Side-chain edits in a minibinder against phosphopantetheine adenylyltransferase

The starting design is a helical minibinder of 88 residues that rests mainly on its first and fourth helices against phosphopantetheine adenylyltransferase from Bacillota, an enzyme of coenzyme A synthesis. All structures and binding effects described here are computed predictions, not laboratory measurements.

Target: MKKAIFPGSFDPITNGHLDIITRASHLFDEVIVVILENSEKRSAFTLEERLQFMKAACAKLANVRIDHDTCLTVEYARKHGASAIIRGVRSVKDYEYERDIASINQHMAEDIETILLFASPSQSFVSSTIIREMVRYGQDISAFVNDEVRKACVQRLKDEEGK

Starting binder: SARKRMKKYMKEMLLKVVLKYFPDDITAKDIEDIFDDVMGESLNETDEELKDKFAEVLERLKEFAKDKDEFEELAKMMKRAIDSELFN

The predicted pose of the binder on its target:
């Protein structure tokens, strides 16, 4: 049984994330989409909100599981019997960043591979951070997130403005 | 705690990645001693303060590296791995 993990903040999950997850789900017997919390940095959405969005977005993918933990990436992979870490790459800069991380992860755990999947052209310029910023400027994000996430982003902006 | 977990990771990374690039008379204990001196006993660092302390450890260790340019490249890779664990 071949398992992979796809770690990220998913704040929120995007259509770009779902594209990568879907393609990975065709290559592995199981894909675990996981939030690994090791930062004091505050997210735009709570852990519970992000997990709910991830579950809803991936609901049609039978071999995809949603999880969260507080351990390190290679520790999580070992704990769950995963042989691969999947990352999405949108640019040369993303590649260089992920190559360096993969090199360190190989030193930490030689039996766990990093697999880079390239974002489709339509999703290559959009991150969760950019999506949140687009909402602040009143821009339409429908192309980059599902409708549940879109509505949640707009509502979160309203909640922040009311404070 | 997240700070304790990250400090443990940082130390393990130094020992697994860096030690082999030092002269034979530099030991794992020498690296650990420098790490512990800089990090201290605190567990209340911000993410940025923790990264700054790790950078200080790397600057002190650079003085013992056989090839300082190669060490700087490894330092960059390690900093990126830490960023990834903090920010995913």
């Amino acid at each position: 049984m071949k398992k992979a993990i796809f770690p990220g903040s998913f704040d929120p999950i995007t259509n770009g994330h779902l594209d990568i997850i879907t393609r990975a789900s065709h290559l592995f017997d199981e894909v675990i989409v996981v939030i690994l919390e090791n930062s004091e940095k505050r997210s735009a959405f709570t852990l519970e909100e992000r997990l709910q969005f991830m579950k809803a977005a991936c609901a049609k993918l039978a071999n995809v599981r949603i999880d969260h933990d507080t351990c390190l990436t290679v520790e999580y992979a070992r704990k769950h019997g995963a042989s691969a870490i999947i990352r999405g790459v949108r640019s040369v800069k993303d590649y260089e960043y992920e190559r360096d991380i993969a090199s360190i992860n190989q030193h930490m755990a030689e039996d766990i591979e990093t697999i880079l999947l390239f974002a489709s052209p339509s999703q290559s310029f959009v991150s969760s951070t950019i999506i949140r910023e687009m909402v602040r400027y009143g821009q339409d994000i429908s192309a980059f997130v599902n409708d549940e996430v879109r509505k949640a982003c707009v509502q979160r902006l309203k909640d922040e403005e009311g404070k | 705690s997240a700070r304790k977990r990250m400090k443990k990771y940082m130390k393990e990374m130094l020992l697994k990645v860096v030690l082999k690039y030092f002269p034979d008379d530099i030991t794992a204990k020498d690296i650990e001693d420098i790490f512990d001196d800089v990090m201290g006993e605190s567990l209340n660092e911000t993410d940025e303060e923790l990264k700054d302390k790790f950078a200080e450890v790397l600057e002190r260790l650079k003085e013992f590296a056989k090839d300082k340019d190669e060490f700087e490249e490894l330092a960059k890779m390690m900093k990126r791995a830490i960023d990834s664990e903090l920010f995913n």

Binder helix 1 lies against target Leu72, Ile104, His107 and Met108. Helix 4 runs along the target helix bearing Tyr97, Asp100 and Ile101, ending near target Thr73 and Ser9. Helix 3 meets the target loop at Ser39 and Glu40. Each variant is compared with the baseline, the best design so far. Residues belong to the binder unless marked as the target's.

1. What Arg80His + Ser84Trp does is boost predicted binding. In helix 4, Ser84 touches only target Ile101, whereas tryptophan also reaches target Pro7 and Arg87, hydrogen-bonds to target Thr73 and, through its backbone, to target Tyr97. His80 keeps arginine's packing on target Tyr97 and Asp100, trading the salt bridge with Asp100 for a hydrogen bond. Filling space with the large indole ring is a plausible explanation, though the edits are not separated here. Both enter the baseline.

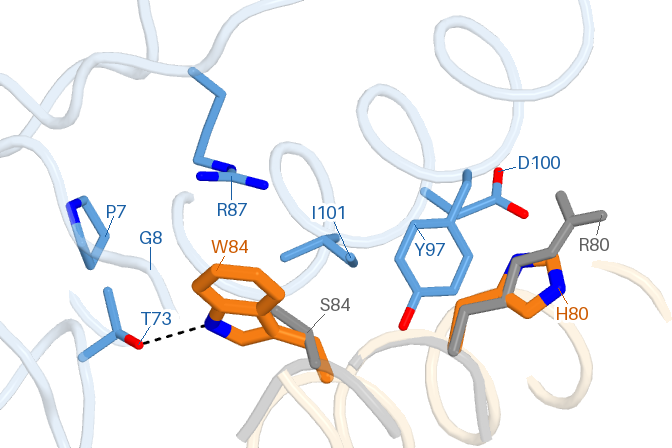
Ser84Trp and Arg80His near target Pro7, Thr73, Arg87, Tyr97, Asp100 and Ile101, with old side chains gray, new ones orange and target residues blue. Only one of the repeated predictions is pictured each time, with dashes for its possible hydrogen bonds; a bond that most other predictions lack is treated as absent in the text.

2. According to the prediction, Glu12Tyr + Glu85His binds far worse than the baseline. Tyr12, in helix 1, packs on target Met108 as glutamate does. His85, in helix 4, still contacts target Leu72 and Thr73 but loses glutamate's hydrogen bond to the Thr73 backbone, and Trp84 loses its bond to Thr73 too. This polar network may matter, although either edit could be responsible.

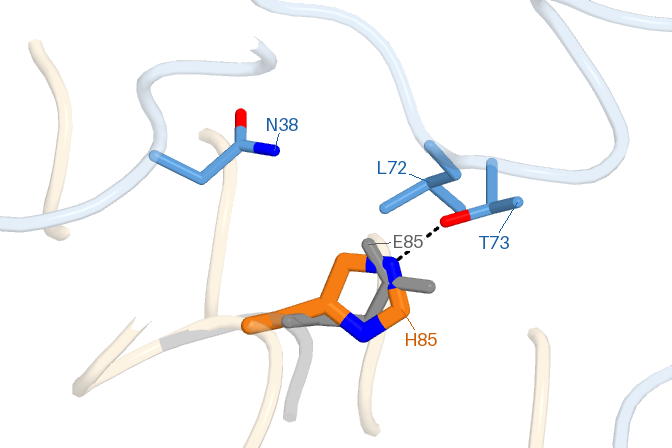
Glu85His beside target Asn38, Leu72 and Thr73.

3. With Lys76Tyr + Met78Val, predicted binding falls sharply. Both positions lie in helix 4. Lys76 forms a salt bridge with target Asp100, despite sitting near the like charge of target Arg99, while neutral tyrosine only grazes Asp100. The shorter Val78 largely withdraws from target Ile104. Charge pairing and packing are lost together, so neither can be blamed alone.

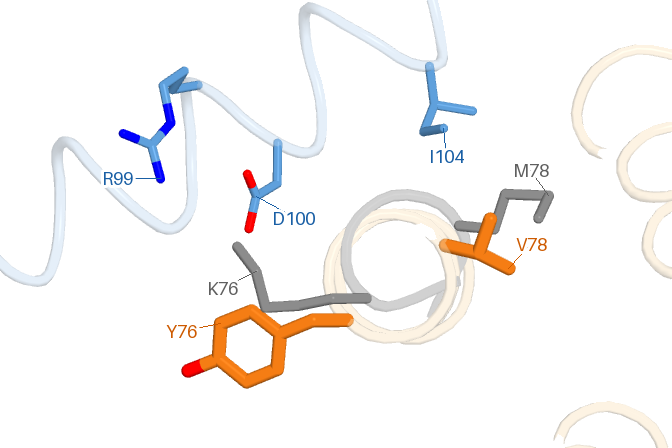
Lys76Tyr and Met78Val with target Arg99, Asp100 and Ile104.

4. Trp84Arg reduces predicted binding. Arginine gains a salt bridge with target Glu98 and still packs on target Arg87 and Ile101, but it loses the contacts with target Pro7, Thr73 and Tyr97 and brings positive charge close to Arg87. The site appears to suit a broad, neutral ring better than a flexible, charged chain.

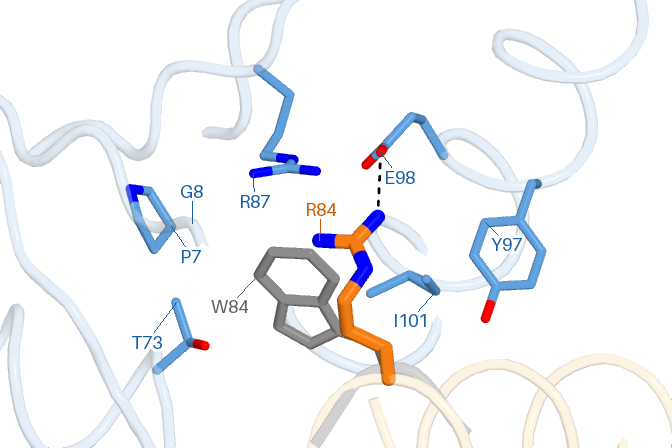
Trp84Arg among target Pro7, Thr73, Arg87, Tyr97, Glu98 and Ile101.

5. The Asn88Asp variant is predicted to bind worse than the baseline. The backbone of the terminal Asn88 hydrogen-bonds to target Ser9 and Lys41, whereas aspartate only rests against target Gly8. The side chains are nearly alike in shape, so the added negative charge may be shifting the end of the chain.

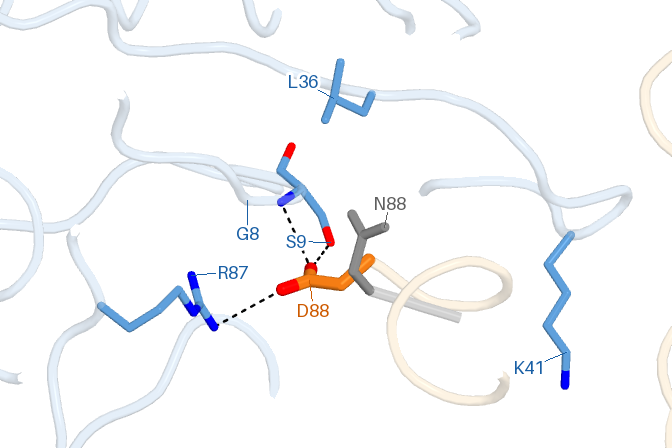
Asn88Asp near target Gly8, Ser9 and Lys41.

6. With Leu86Ile, predicted binding stays put. This helix 4 position hydrogen-bonds to target Ser39 through its backbone, and rearranging the branches of the side chain leaves that bond intact. The baseline keeps leucine.

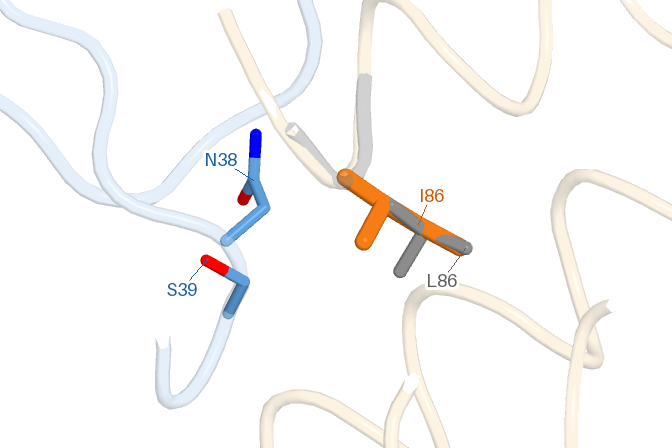
Leu86Ile beside target Asn38 and Ser39.

7. What Glu85Gln does is lower predicted binding. Glutamine retains the packing on target Leu72 and a hydrogen bond to target Thr73 but, like histidine, loses the bond to the Thr73 backbone. A charged carboxylate accepts hydrogen bonds more strongly than an amide does, which probably explains why so conservative an edit has a cost.

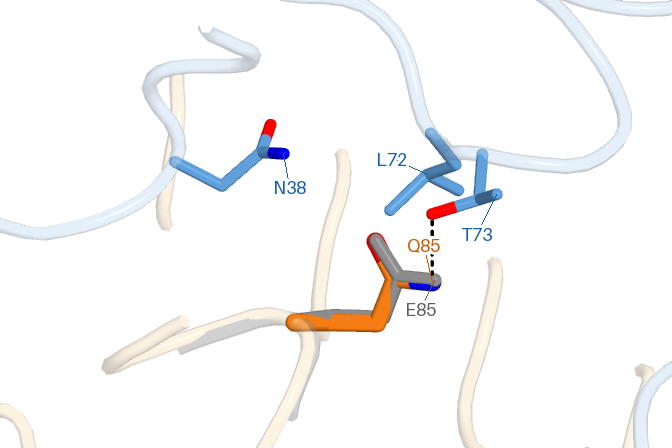
Glu85Gln beside target Asn38, Leu72 and Thr73.

8. According to the prediction, Leu86Phe binds about as well as the baseline. The ring adds packing on target Asn38 and Leu72, and the backbone bond to target Ser39 remains. Elsewhere, Met78 leaves target Ile104 and Asn88 loses its bond to target Ser9. Gains and losses may cancel, and the edit is not kept.

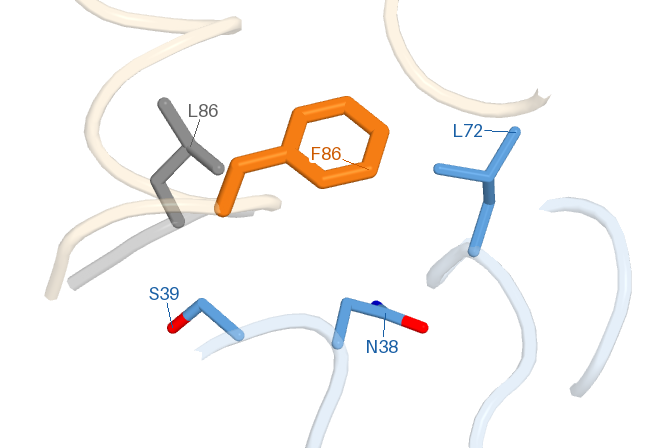
Leu86Phe with target Asn38, Ser39 and Leu72.

9. Predicted binding holds about level with Met78Ile, which is not adopted. Isoleucine, like valine, makes little contact with target Ile104. Lys76 also loses its salt bridge, while Lys20 and Tyr21 in helix 1 gain contacts with target His107. Neither lost interaction seems indispensable, so the contacts leave the large drop in variant 3 partly unexplained.

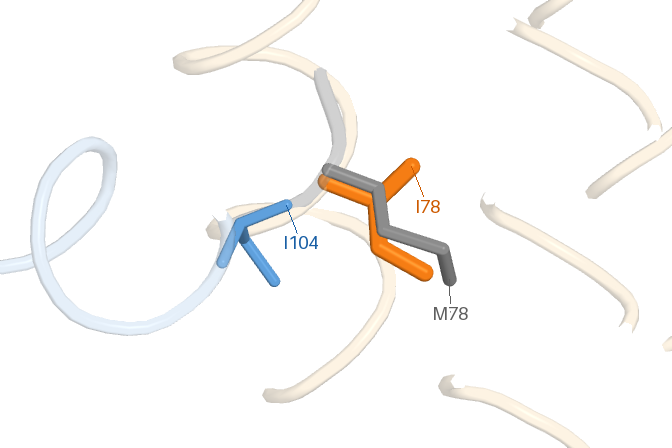
Met78Ile next to target Ile104.

10. Glu85Gln + Asn88His greatly reduces predicted binding. Gln85 again lacks the bond to the target Thr73 backbone, though it gains one to target Asn38, and Trp84 loses its bond to Thr73. His88 stays bonded to target Ser9 and packs on target Tyr97 but lets go of target Lys41. The drop exceeds that with Glu85Gln alone, suggesting that histidine adds a penalty in this combination.

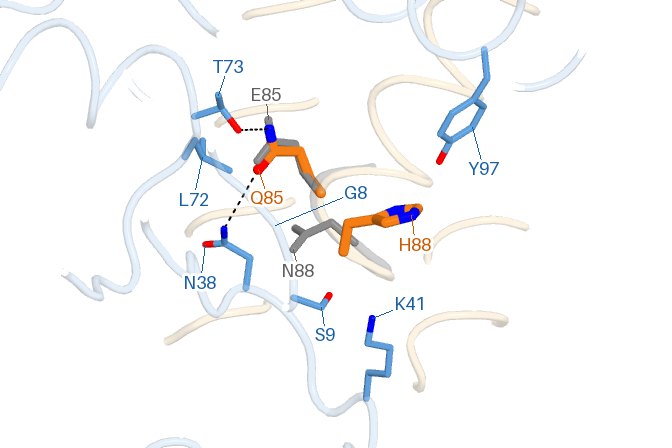
Asn88His and Glu85Gln near target Ser9, Asn38, Lys41, Leu72, Thr73 and Tyr97.

11. The Met77Thr + His80Trp variant is predicted to bind far worse than the baseline. In helix 4, Thr77 still touches target Asp100 and Ile104, but with a smaller, more polar side chain. Trp80 packs on target Tyr97 and Asp100 without histidine's hydrogen bond to Asp100. Tyr9 and Glu12 also come away from target Met108, hinting at a wider shift that cannot be assigned to either edit.

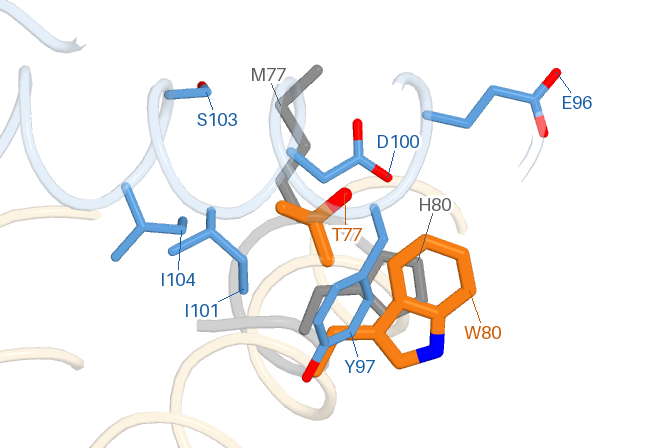
His80Trp and Met77Thr against target Tyr97, Asp100, Ile101 and Ile104.

12. With Lys16Arg, predicted binding stays much the same, and lysine is retained. In helix 1, Lys16 packs on target Met108 and hydrogen-bonds to its backbone. Arginine, also long and positive, keeps only the packing, which suggests that the bond contributes little.

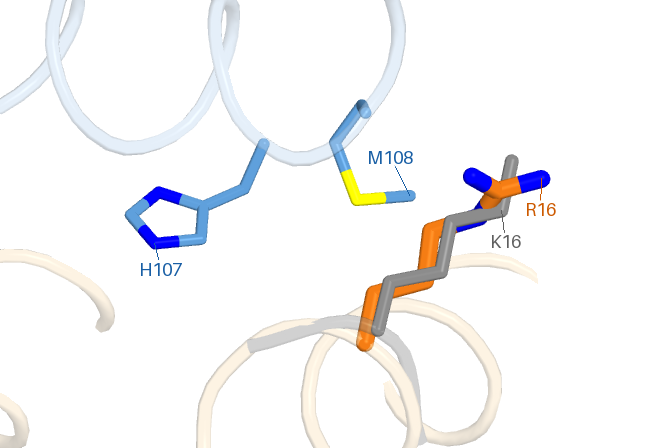
Lys16Arg beside target His107 and Met108.

13. Ile34Val leaves predicted binding essentially as it was. Neither side chain at this helix 2 position makes a lasting contact with the target, and the binder appears to tolerate the loss of a methyl group. The baseline is unchanged.

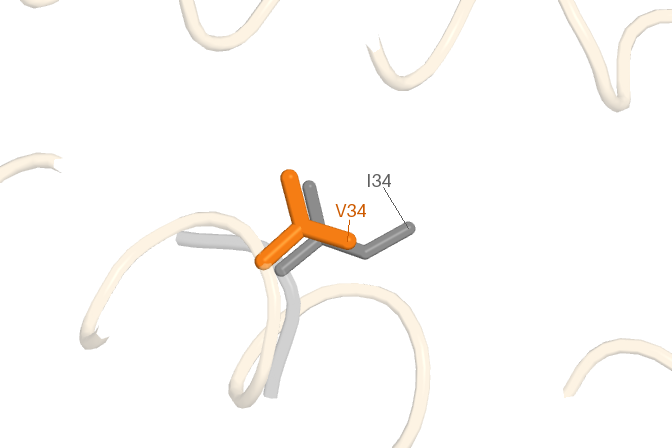
Ile34Val, with no target residue close enough to be drawn.

14. According to the prediction, Lys16His + Glu85Ile binds far worse than the baseline. The binder cannot be placed reliably on the target, so its new contacts are unknown. Histidine is shorter than the lysine that reaches target Met108, and the isoleucine side chain cannot hydrogen-bond to target Thr73. The latter fits the other losses at position 85, but the edits are not separated.

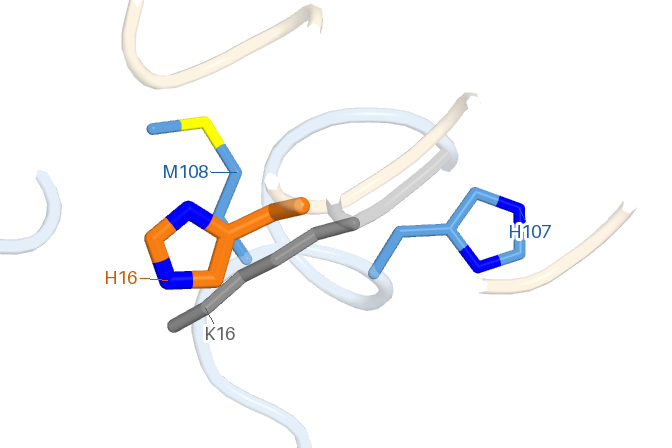
Lys16His near target His107 and Met108.

15. With Asp47Asn, predicted binding goes up. In the baseline, this helix 3 aspartate only brushes target Ser39, Glu40 and Lys41. Asparagine packs on Glu40 and hydrogen-bonds to it through its own backbone. Removing a negative charge beside a glutamate may allow the closer approach. In helix 1, Lys20 and Tyr21 gain contacts with target His107, while Lys16 loses its bond to target Met108. The edit joins the baseline.

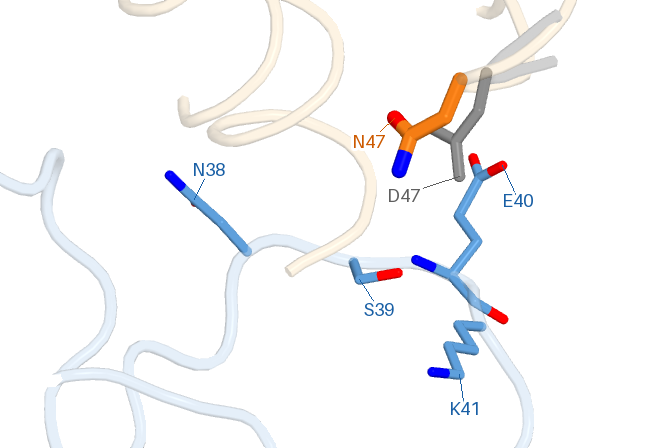
Asp47Asn along target Asn38, Ser39, Glu40 and Lys41.

16. Asn47Ala makes little difference to predicted binding, so asparagine stays. Alanine gives up the contacts with target Glu40 and scarcely reaches target Ser39, and Arg3 loses a salt bridge with Glu40. Since both neutral residues serve about equally well, the gain over aspartate probably comes from removing the charge more than from asparagine's own contacts.

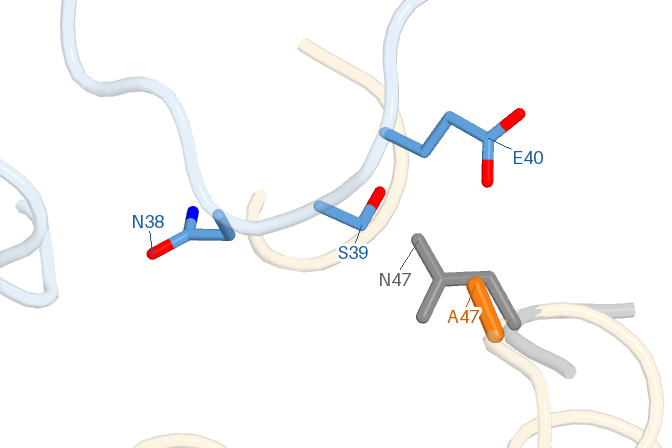
Asn47Ala beside target Asn38, Ser39 and Glu40.

The best design overall is variant 15, carrying Asp47Asn + Arg80His + Ser84Trp. It is predicted to bind better than the starting design, and its interface is modelled with confidence.

Final binder: SARKRMKKYMKEMLLKVVLKYFPDDITAKDIEDIFDDVMGESLNETNEELKDKFAEVLERLKEFAKDKDEFEELAKMMKHAIDWELFN

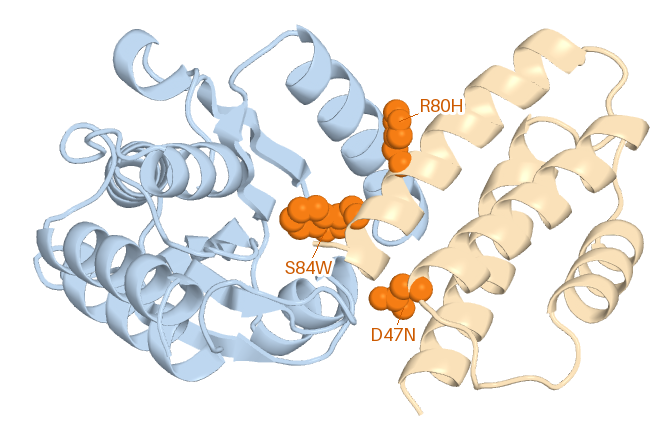
The whole final complex, with the target pale blue, the binder pale orange and side chains that differ from the start as orange spheres.

Against this target, the predictions favor an interface anchored by the end of helix 4. They favor a large aromatic side chain at position 84, packed among target Pro7, Arg87, Tyr97 and Ile101, and glutamate at 85 to hydrogen-bond with target Thr73, including its backbone. Asparagine is preferred at 88, near target Ser9, and a neutral residue at 47, beside target Glu40. The best model also sets Lys76 and His80 against target Asp100, and covers target Leu72, Ile104, His107 and Met108 with the largely hydrophobic Tyr9, Met13, Val17, Tyr21, Met77 and Ala81, though none of these is tested alone.

Positions 16, 34, 78 and 86 tolerate certain similar side chains without predicted gain. The predictions argue against replacing Glu85, putting arginine at 84 or aspartate at 47 or 88, and making the paired edits tried at 76 and 78 or at 77 and 80.